The target was a nucleotidyltransferase domain-containing protein from Dyadobacter.

Target sequence: MSNRKIPESVARLTEDFITHVDKLHGERLDKVILYGSYARGEERIDSDVDYLVILNDDEIRTFKEISNLSPVTFELSIQYSVSVSAIPVSKSKFMQEWSPLYHNVRNEGIVI

Starting nanobody binder, numbered sequentially along the chain: EVQLVESGGGLVQAGGSLRLSCVASGITISSAILAWYRQPPGNERDWVATIEPGSTSYADSVKGRFTVSRDNAKNTLYLQMNSLEPEDTATYYCWDYDNDIWGQGTLVTVSS

Modelled complex:
Amino acid sequence: MSNRKIPESVARLTEDFITHVDKLHGERLDKVILYGSYARGEERIDSDVDYLVILNDDEIRTFKEISNLSPVTFELSIQYSVSVSAIPVSKSKFMQEWSPLYHNVRNEGIVI
Amino acid sequence: EVQLVESGGGLVQAGGSLRLSCVASGITISSAILAWYRQPPGNERDWVATIEPGSTSYADSVKGRFTVSRDNAKNTLYLQMNSLEPEDTATYYCWDYDNDIWGQGTLVTVSS
């Protein structure tokens, strides 16, 4: 992961996001990682704010977990006038699987 | 400060064996989630094996040939590599999942 700090422009959004996700998942929540343009310091006015939500479950049903996150990302997108994206993943899948997404998160992500 | 230092890499002939070490400081290895990754020359870093309290897992390409273990008294993670193949040539890294700390890597070269 990166040693960068969370951009000030999304500091409050990020705090609200983690608070909502913590309530939603409880002990299932391992960590949240900010990635993408905001994590790289390359954001534009129309950039998404991208979060990866790592869950302690051995396996997850991705569509179900996206559906569970949708009210949170929708509410925060309206509140902060920015597109908020959240992708859920199990800890084991994040560690074990190669994908361009997980590779980029491991290199550029900021752990919340 | 958490630090990980790999060692034990070198040149070995195909069919040979090698044991890598990852010495940890600033964490208690017995309770840590640690993993080995490898980066073949000119390629992406690939997951090799993970050790957690009570659990180990391996990439399909190394199952039956590689064994991950730890020595709590030495605070050291090991990767025993048997039946080495040229495709195992890579820089091997250990990683602490929770602290997001990588070692510097140790180079393994397997000659035919």

Every structure and binding outcome here was a prediction from computed models, with nothing measured.

Y97F/D98Q was evaluated for its effect on binding, and the prediction was unfavorable. These CDR3 mutations removed a hydroxyl and a negative charge from the binder. Neither the starting design nor the variant had a reliable pose, so contacts could not explain the difference. The starting design remained the template.

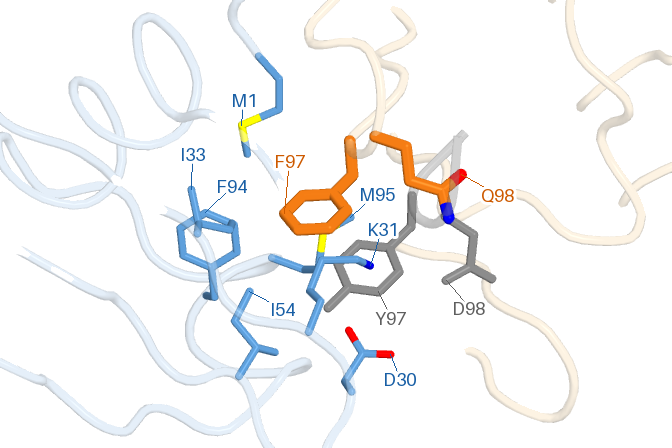
Y97F/D98Q near target Asp30, Lys31, Ile54, Phe94 and Met95, with old side chains gray, new ones orange and target residues blue. Dashes in these pictures mark polar contacts in a single prediction; a bond that most other predictions lack is treated as absent in the text.

Consider I33S, which tended to improve predicted binding. With serine replacing isoleucine in CDR1, the binder acquired a well-defined pose, in which its Ser33 hydrogen-bonded to target Lys91 and rested against target Met95. A smaller side chain may have fitted more easily beside these two helix residues. This variant became the template.

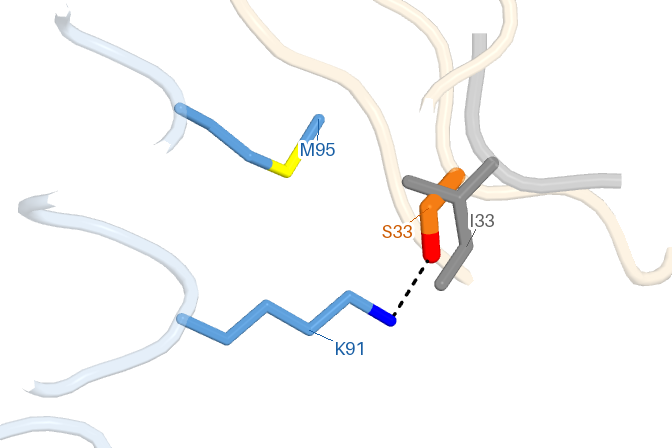
I33S with target Lys91 and Met95.

The D100N/I101R variant was expected to bind far more strongly than the template. In CDR3, Asp100 had lain against target Met1 and hydrogen-bonded to its backbone. Asn100 instead bonded to the backbone of target Val105 and Gly109 and leaned on target Arg106. Binder Ile101 had made no lasting contact, whereas Arg101 lay against target Asn3 and hydrogen-bonded to it.

Elsewhere, binder Tyr37 gained contact with target Arg106, and the backbones of binder Tyr97 and Asp98 bonded to target Lys31. Binder Asp98 also escaped the like charge of target Asp30, although binder Ser33 lost touch with target Met95. The new hydrogen-bond donors plausibly seated the whole loop better, but neither mutation could be credited alone. Both entered the template.

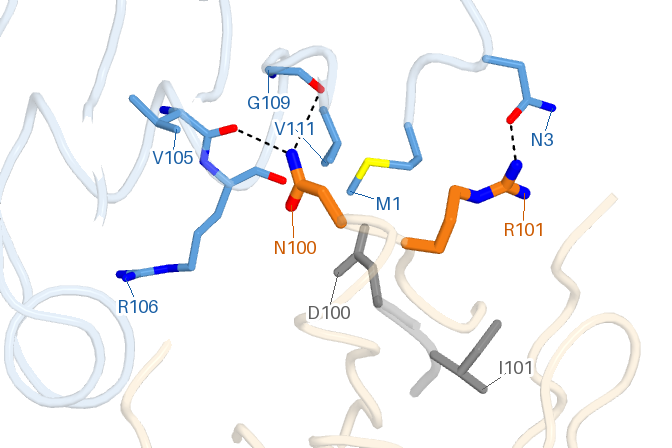
D100N/I101R with target Met1, Asn3, Val105, Arg106 and Gly109.

In the model, Y97I/D98S sharply lowered affinity for the target. Binder Tyr97 had nestled among target Asp30, Lys31, Ile54, Lys91, Phe94 and Met95, with a hydrogen bond to Asp30. The variant had no dependable pose. Isoleucine probably could not stand in for the broad ring and its hydroxyl, though the serine may also have contributed. The template was kept.

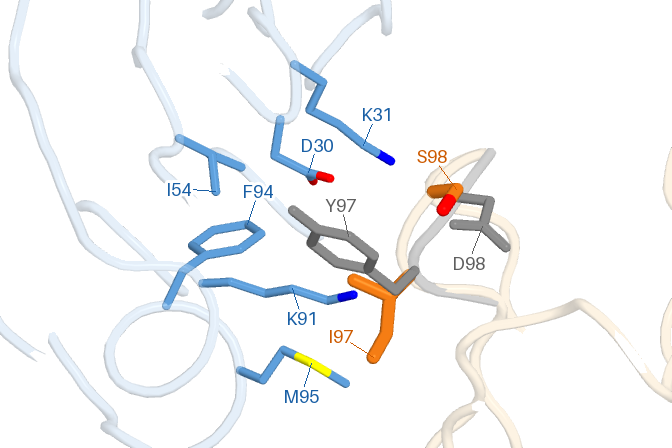
Y97I/D98S laid onto the earlier pose, with target Asp30, Lys31, Ile54, Lys91, Phe94 and Met95.

Under S33N, predicted binding was worse, and the mutation was dropped. Binder Asn33 hydrogen-bonded to target Lys91 just as serine had, so the contacts did not account for the decline. Preserving that bond was apparently not enough.

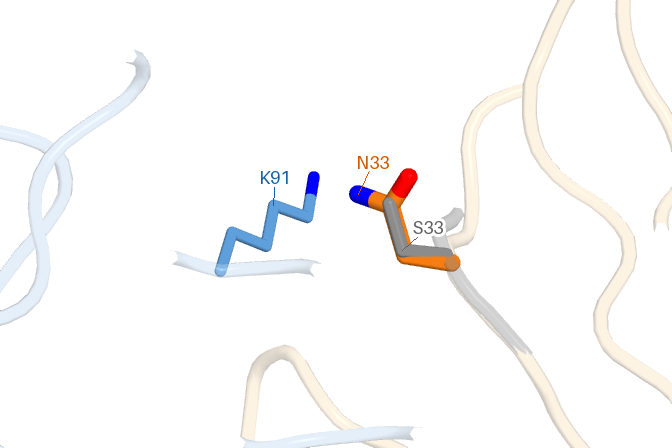
S33N with target Lys91.

S33T was assessed next, and the computed verdict was favorable. Binder Thr33 gave up the hydrogen bond to target Lys91 and settled against target Met95. Threonine's extra methyl group suits a nonpolar methionine side chain. Taken with the isoleucine and asparagine results, this suggested a preference for a small residue able to touch Met95. Thr33 joined the template.

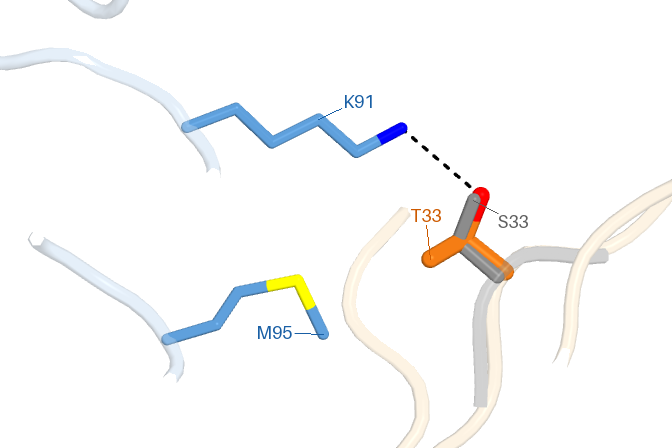
S33T with target Lys91 and Met95.

Next came S57A, which greatly worsened predicted binding. In CDR2, Ser57 had only grazed target Gln96. Ala57 sat more closely against it, but the binder shifted. Binder Tyr37 traded its hydrogen bond to the backbone of target Met95 for one to target Arg106. Binder Glu44 left target Trp98, losing both packing and a hydrogen bond, and bonded to target His103, while the backbone of binder Arg45 bonded to target Asn107.

The new bonds seemingly did not compensate for the original arrangement, though why losing one hydroxyl moved the binder was unclear. The template retained Ser57.

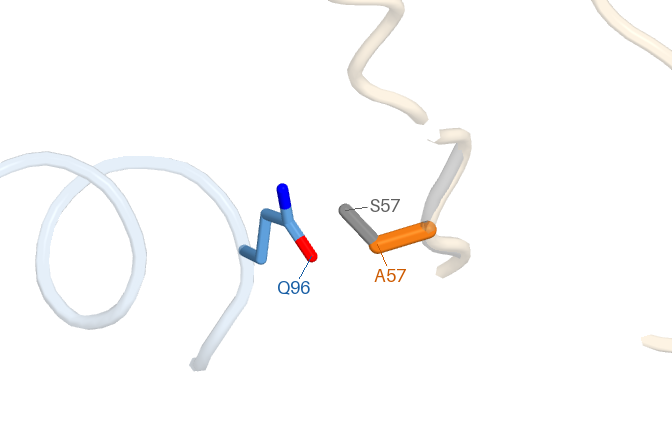
S57A with target Gln96, the old binder laid onto the new pose.

The N99F variant was expected to bind on par with the template. At this CDR3 position, asparagine and phenylalanine alike merely brushed target Lys31 and Val111. A large hydrophobic ring offers little unless it is buried, and this one apparently found no pocket. It was not adopted.

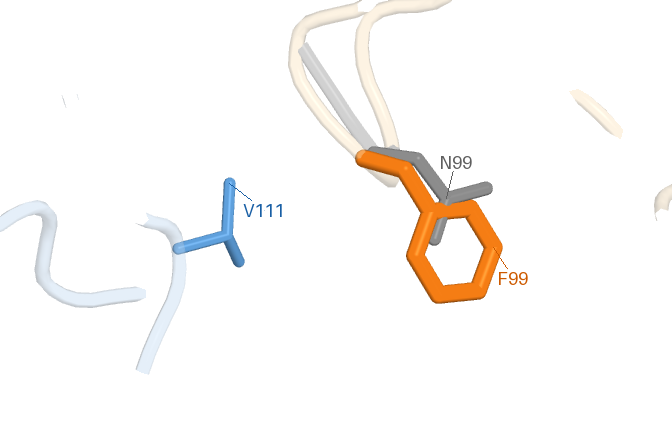
N99F with target Val111.

According to the model, S57L/Y97Q greatly reduced affinity. No credible pose remained, so binder Tyr97's extensive contacts and Ser57's light touch on target Gln96 had no counterparts. Glutamine can donate a hydrogen bond but lacks an aromatic face. Because position 57 had already proved sensitive alone, either mutation could have been responsible, and neither was kept.

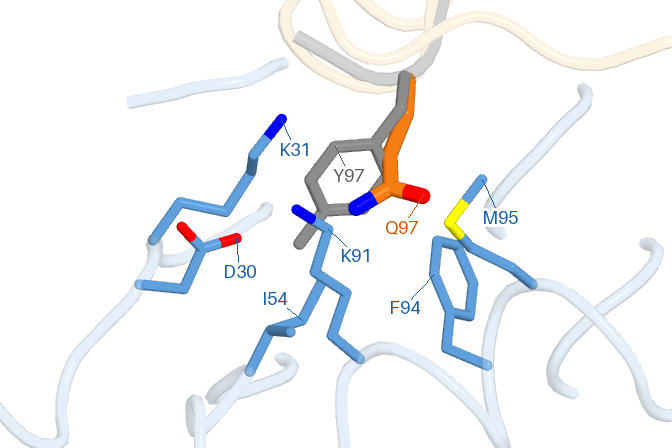
Y97Q laid onto the earlier pose, with target Asp30, Lys31, Ile54, Lys91, Phe94 and Met95.

With W95A/N100E, modelled binding was far worse. In CDR3, Trp95 had pressed against target Phe94, Met95 and Arg106, whereas Ala95 made no lasting contact. Binder Glu100 lay against target Met1, without asparagine's bonds to the backbone of target Val105 and Gly109 or its contact with Arg106.

Binder Tyr37 moved from target Arg106 to Met95, and binder Tyr97 lost target Ile54. Binder Asp98 lost its backbone bond to target Lys31 and again approached the like charge of target Asp30. This partly recalled the earlier Asp100 arrangement, hinting that an acid suited position 100 poorly, although removing the tryptophan could have mattered as much. The template stood.

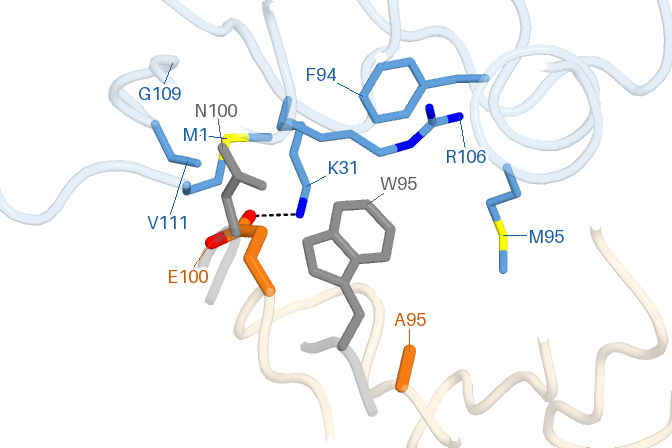
W95A/N100E with target Met1, Phe94, Met95, Arg106 and Gly109.

Y97W was evaluated alone, and the prediction was strongly unfavorable. Binder Trp97 touched the same target residues as tyrosine and kept the backbone bond to target Lys31, but lost the hydrogen bond to target Asp30. Binder Thr33 also parted from target Met95, and binder Asp98 lost its backbone bond to Lys31. The larger ring probably disturbed its neighbors while failing to replace the hydroxyl, so aromatic character alone seemed insufficient. Tyrosine stayed.

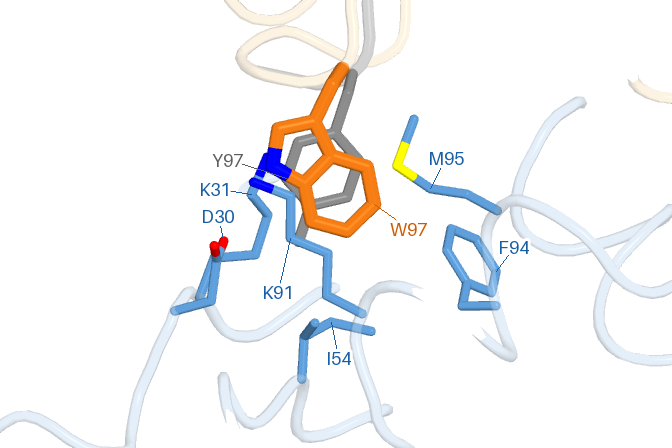
Y97W with target Asp30, Lys31, Ile54, Lys91, Phe94 and Met95.

Consider A35M/W95Q, which markedly weakened predicted binding and was set aside. Ala35 in CDR1 had just reached target Met95, while binder Trp95 had spanned target Phe94, Met95 and Arg106. The variant had no reliable pose. Methionine may have crowded the site, or glutamine may have been a poor substitute for the broad indole ring; the pair could not separate these possibilities.

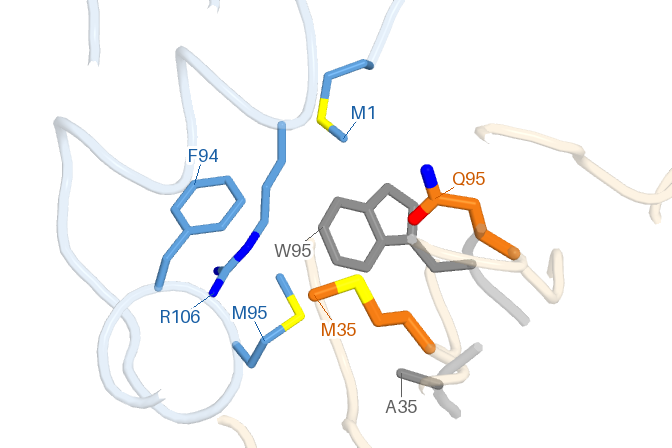
A35M/W95Q with target Phe94, Met95 and Arg106.

The Y97V variant was expected to bind far more weakly than the template, which was retained. This single mutation was enough to leave the binder without a settled pose. Valine is hydrophobic but short, and presumably could neither fill the space by target Ile54, Phe94 and Met95 nor offer a hydrogen bond to target Asp30.

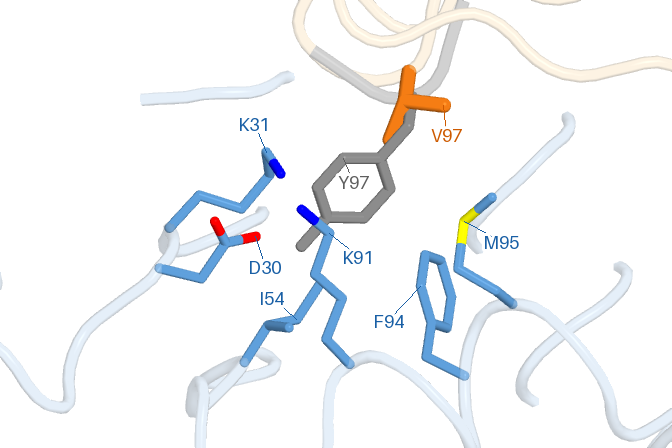
Y97V with target Asp30, Lys31, Ile54, Lys91, Phe94 and Met95.

The model indicated that W95F/Y97R steeply lowered affinity. Both of the binder's aromatic contacts with target Phe94 and Met95 were altered, and no trustworthy pose emerged. Phenylalanine offered a smaller ring, while arginine would have brought positive charge near target Lys31 and Lys91. Either might have hurt, and neither was carried forward.

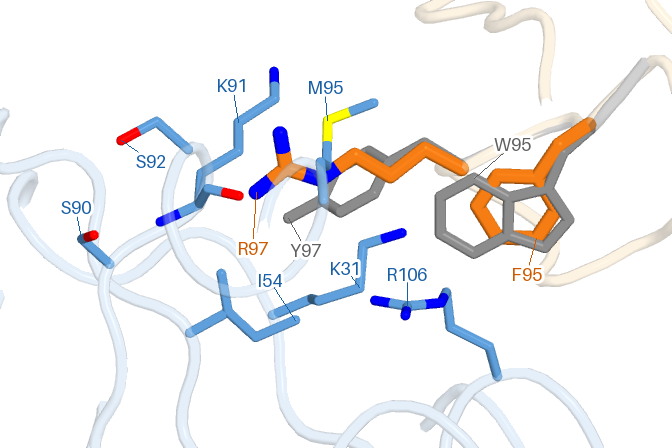
W95F/Y97R laid onto the earlier pose, with target Lys31, Ile54, Lys91, Met95 and Arg106.

Under E52Q, predicted binding was essentially unaffected. Glu52 in CDR2 had formed a salt bridge with target Lys91, and Gln52 replaced it with a hydrogen bond. A neutral polar partner apparently served this lysine about as well as a charged one. The template kept Glu52.

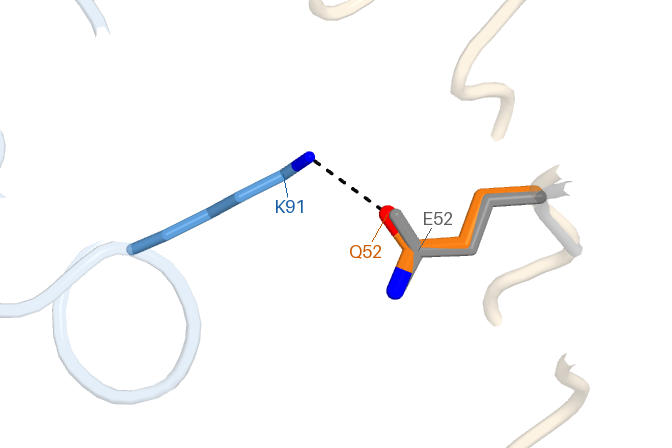
E52Q with target Lys91.

Y97K was examined for its effect on binding, and the computed call was strongly unfavorable. The variant had no dependable pose. Lysine might in principle have paired with target Asp30, but the site also held two target lysines and several nonpolar side chains. A flexible, positive chain was probably a poor replacement for the ring, and the template was unchanged.

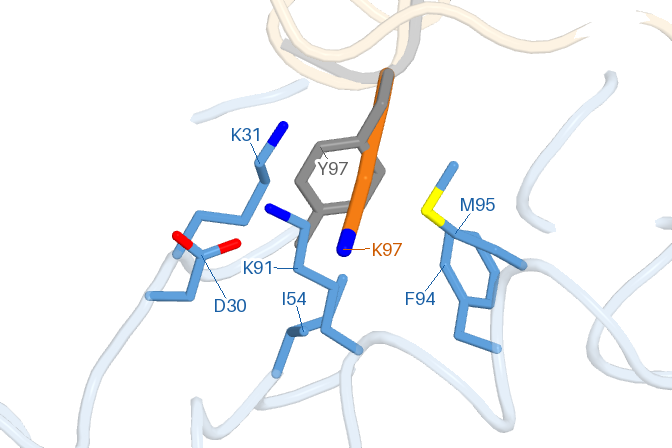
Y97K laid onto the earlier pose, with target Asp30, Lys31, Ile54, Lys91, Phe94 and Met95.

Then came D98E, which tended to leave predicted binding alone. Both Asp98 and Glu98 in the binder hydrogen-bonded to target Lys31 through their own backbone, which probably explained why lengthening the side chain mattered little. Asp98 remained in the template.

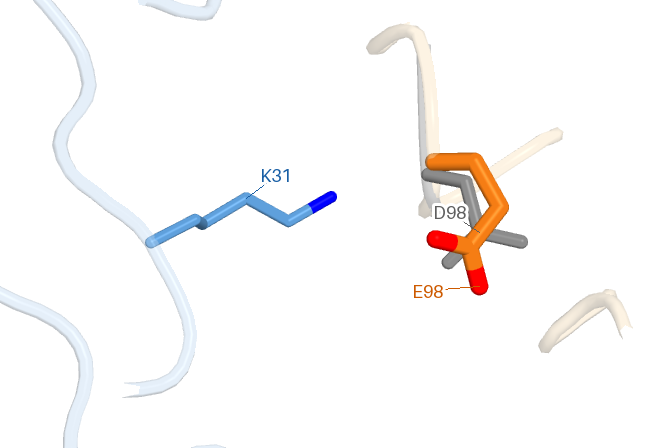
D98E with target Lys31.

The Y97F/D98V variant was expected to bind much more weakly than the template. Binder Phe97 kept most of tyrosine's packing and the backbone bond to target Lys31, but lost its packing against that lysine and the hydrogen bond to target Asp30. Binder Val98 lost its backbone bond and only skimmed target Lys31 and Val111. As with tryptophan, the missing hydroxyl was a likely cause, although valine could have shared the responsibility. Neither mutation was kept.

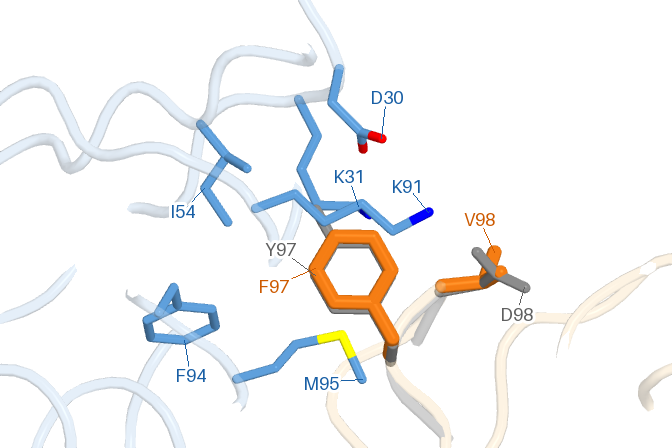
Y97F/D98V with target Asp30, Lys31, Ile54, Lys91, Phe94 and Met95.

The best design overall carried I33T/D100N/I101R. It had a confidently modelled interface and was predicted to bind far better than the starting nanobody.

Final sequence: EVQLVESGGGLVQAGGSLRLSCVASGITISSATLAWYRQPPGNERDWVATIEPGSTSYADSVKGRFTVSRDNAKNTLYLQMNSLEPEDTATYYCWDYDNNRWGQGTLVTVSS

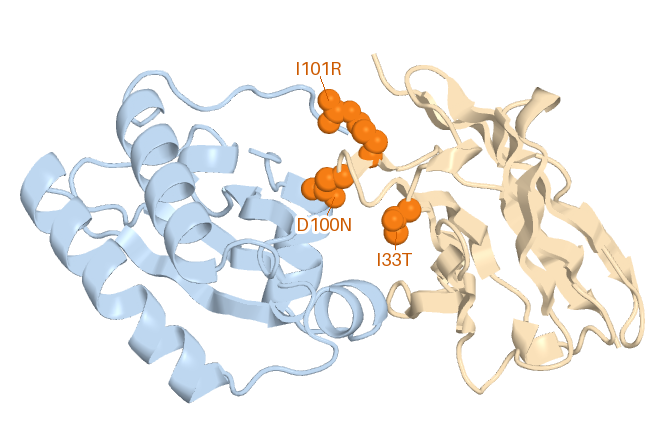
The final complex, with the target pale blue, the binder pale orange and side chains differing from the start as orange spheres.

The predictions favored a binder built around tyrosine at position 97, its ring among target Ile54, Phe94, Met95 and the two lysines, and its hydroxyl available to target Asp30. Target Met95 was a hub, also contacted by binder Thr33, Trp47, Thr50 and Trp95, with a small threonine preferred at 33. Asn100 and Arg101 were favored as a pair, supplying hydrogen bonds to the backbone of target Val105 and Gly109 and to target Asn3. The binder's framework contributed too: Tyr37 and Trp102 lay against target Arg106, and Glu44 engaged target Trp98.

The binder tolerated glutamine at 52, glutamate at 98 and phenylalanine at 99, without predicted gain. The models argued against every replacement tried for Tyr97, against asparagine or the original isoleucine at 33, and against alanine at 57. They also favored keeping Trp95 and avoiding an acid at 100, though less certainly, since those positions were only ever changed alongside others.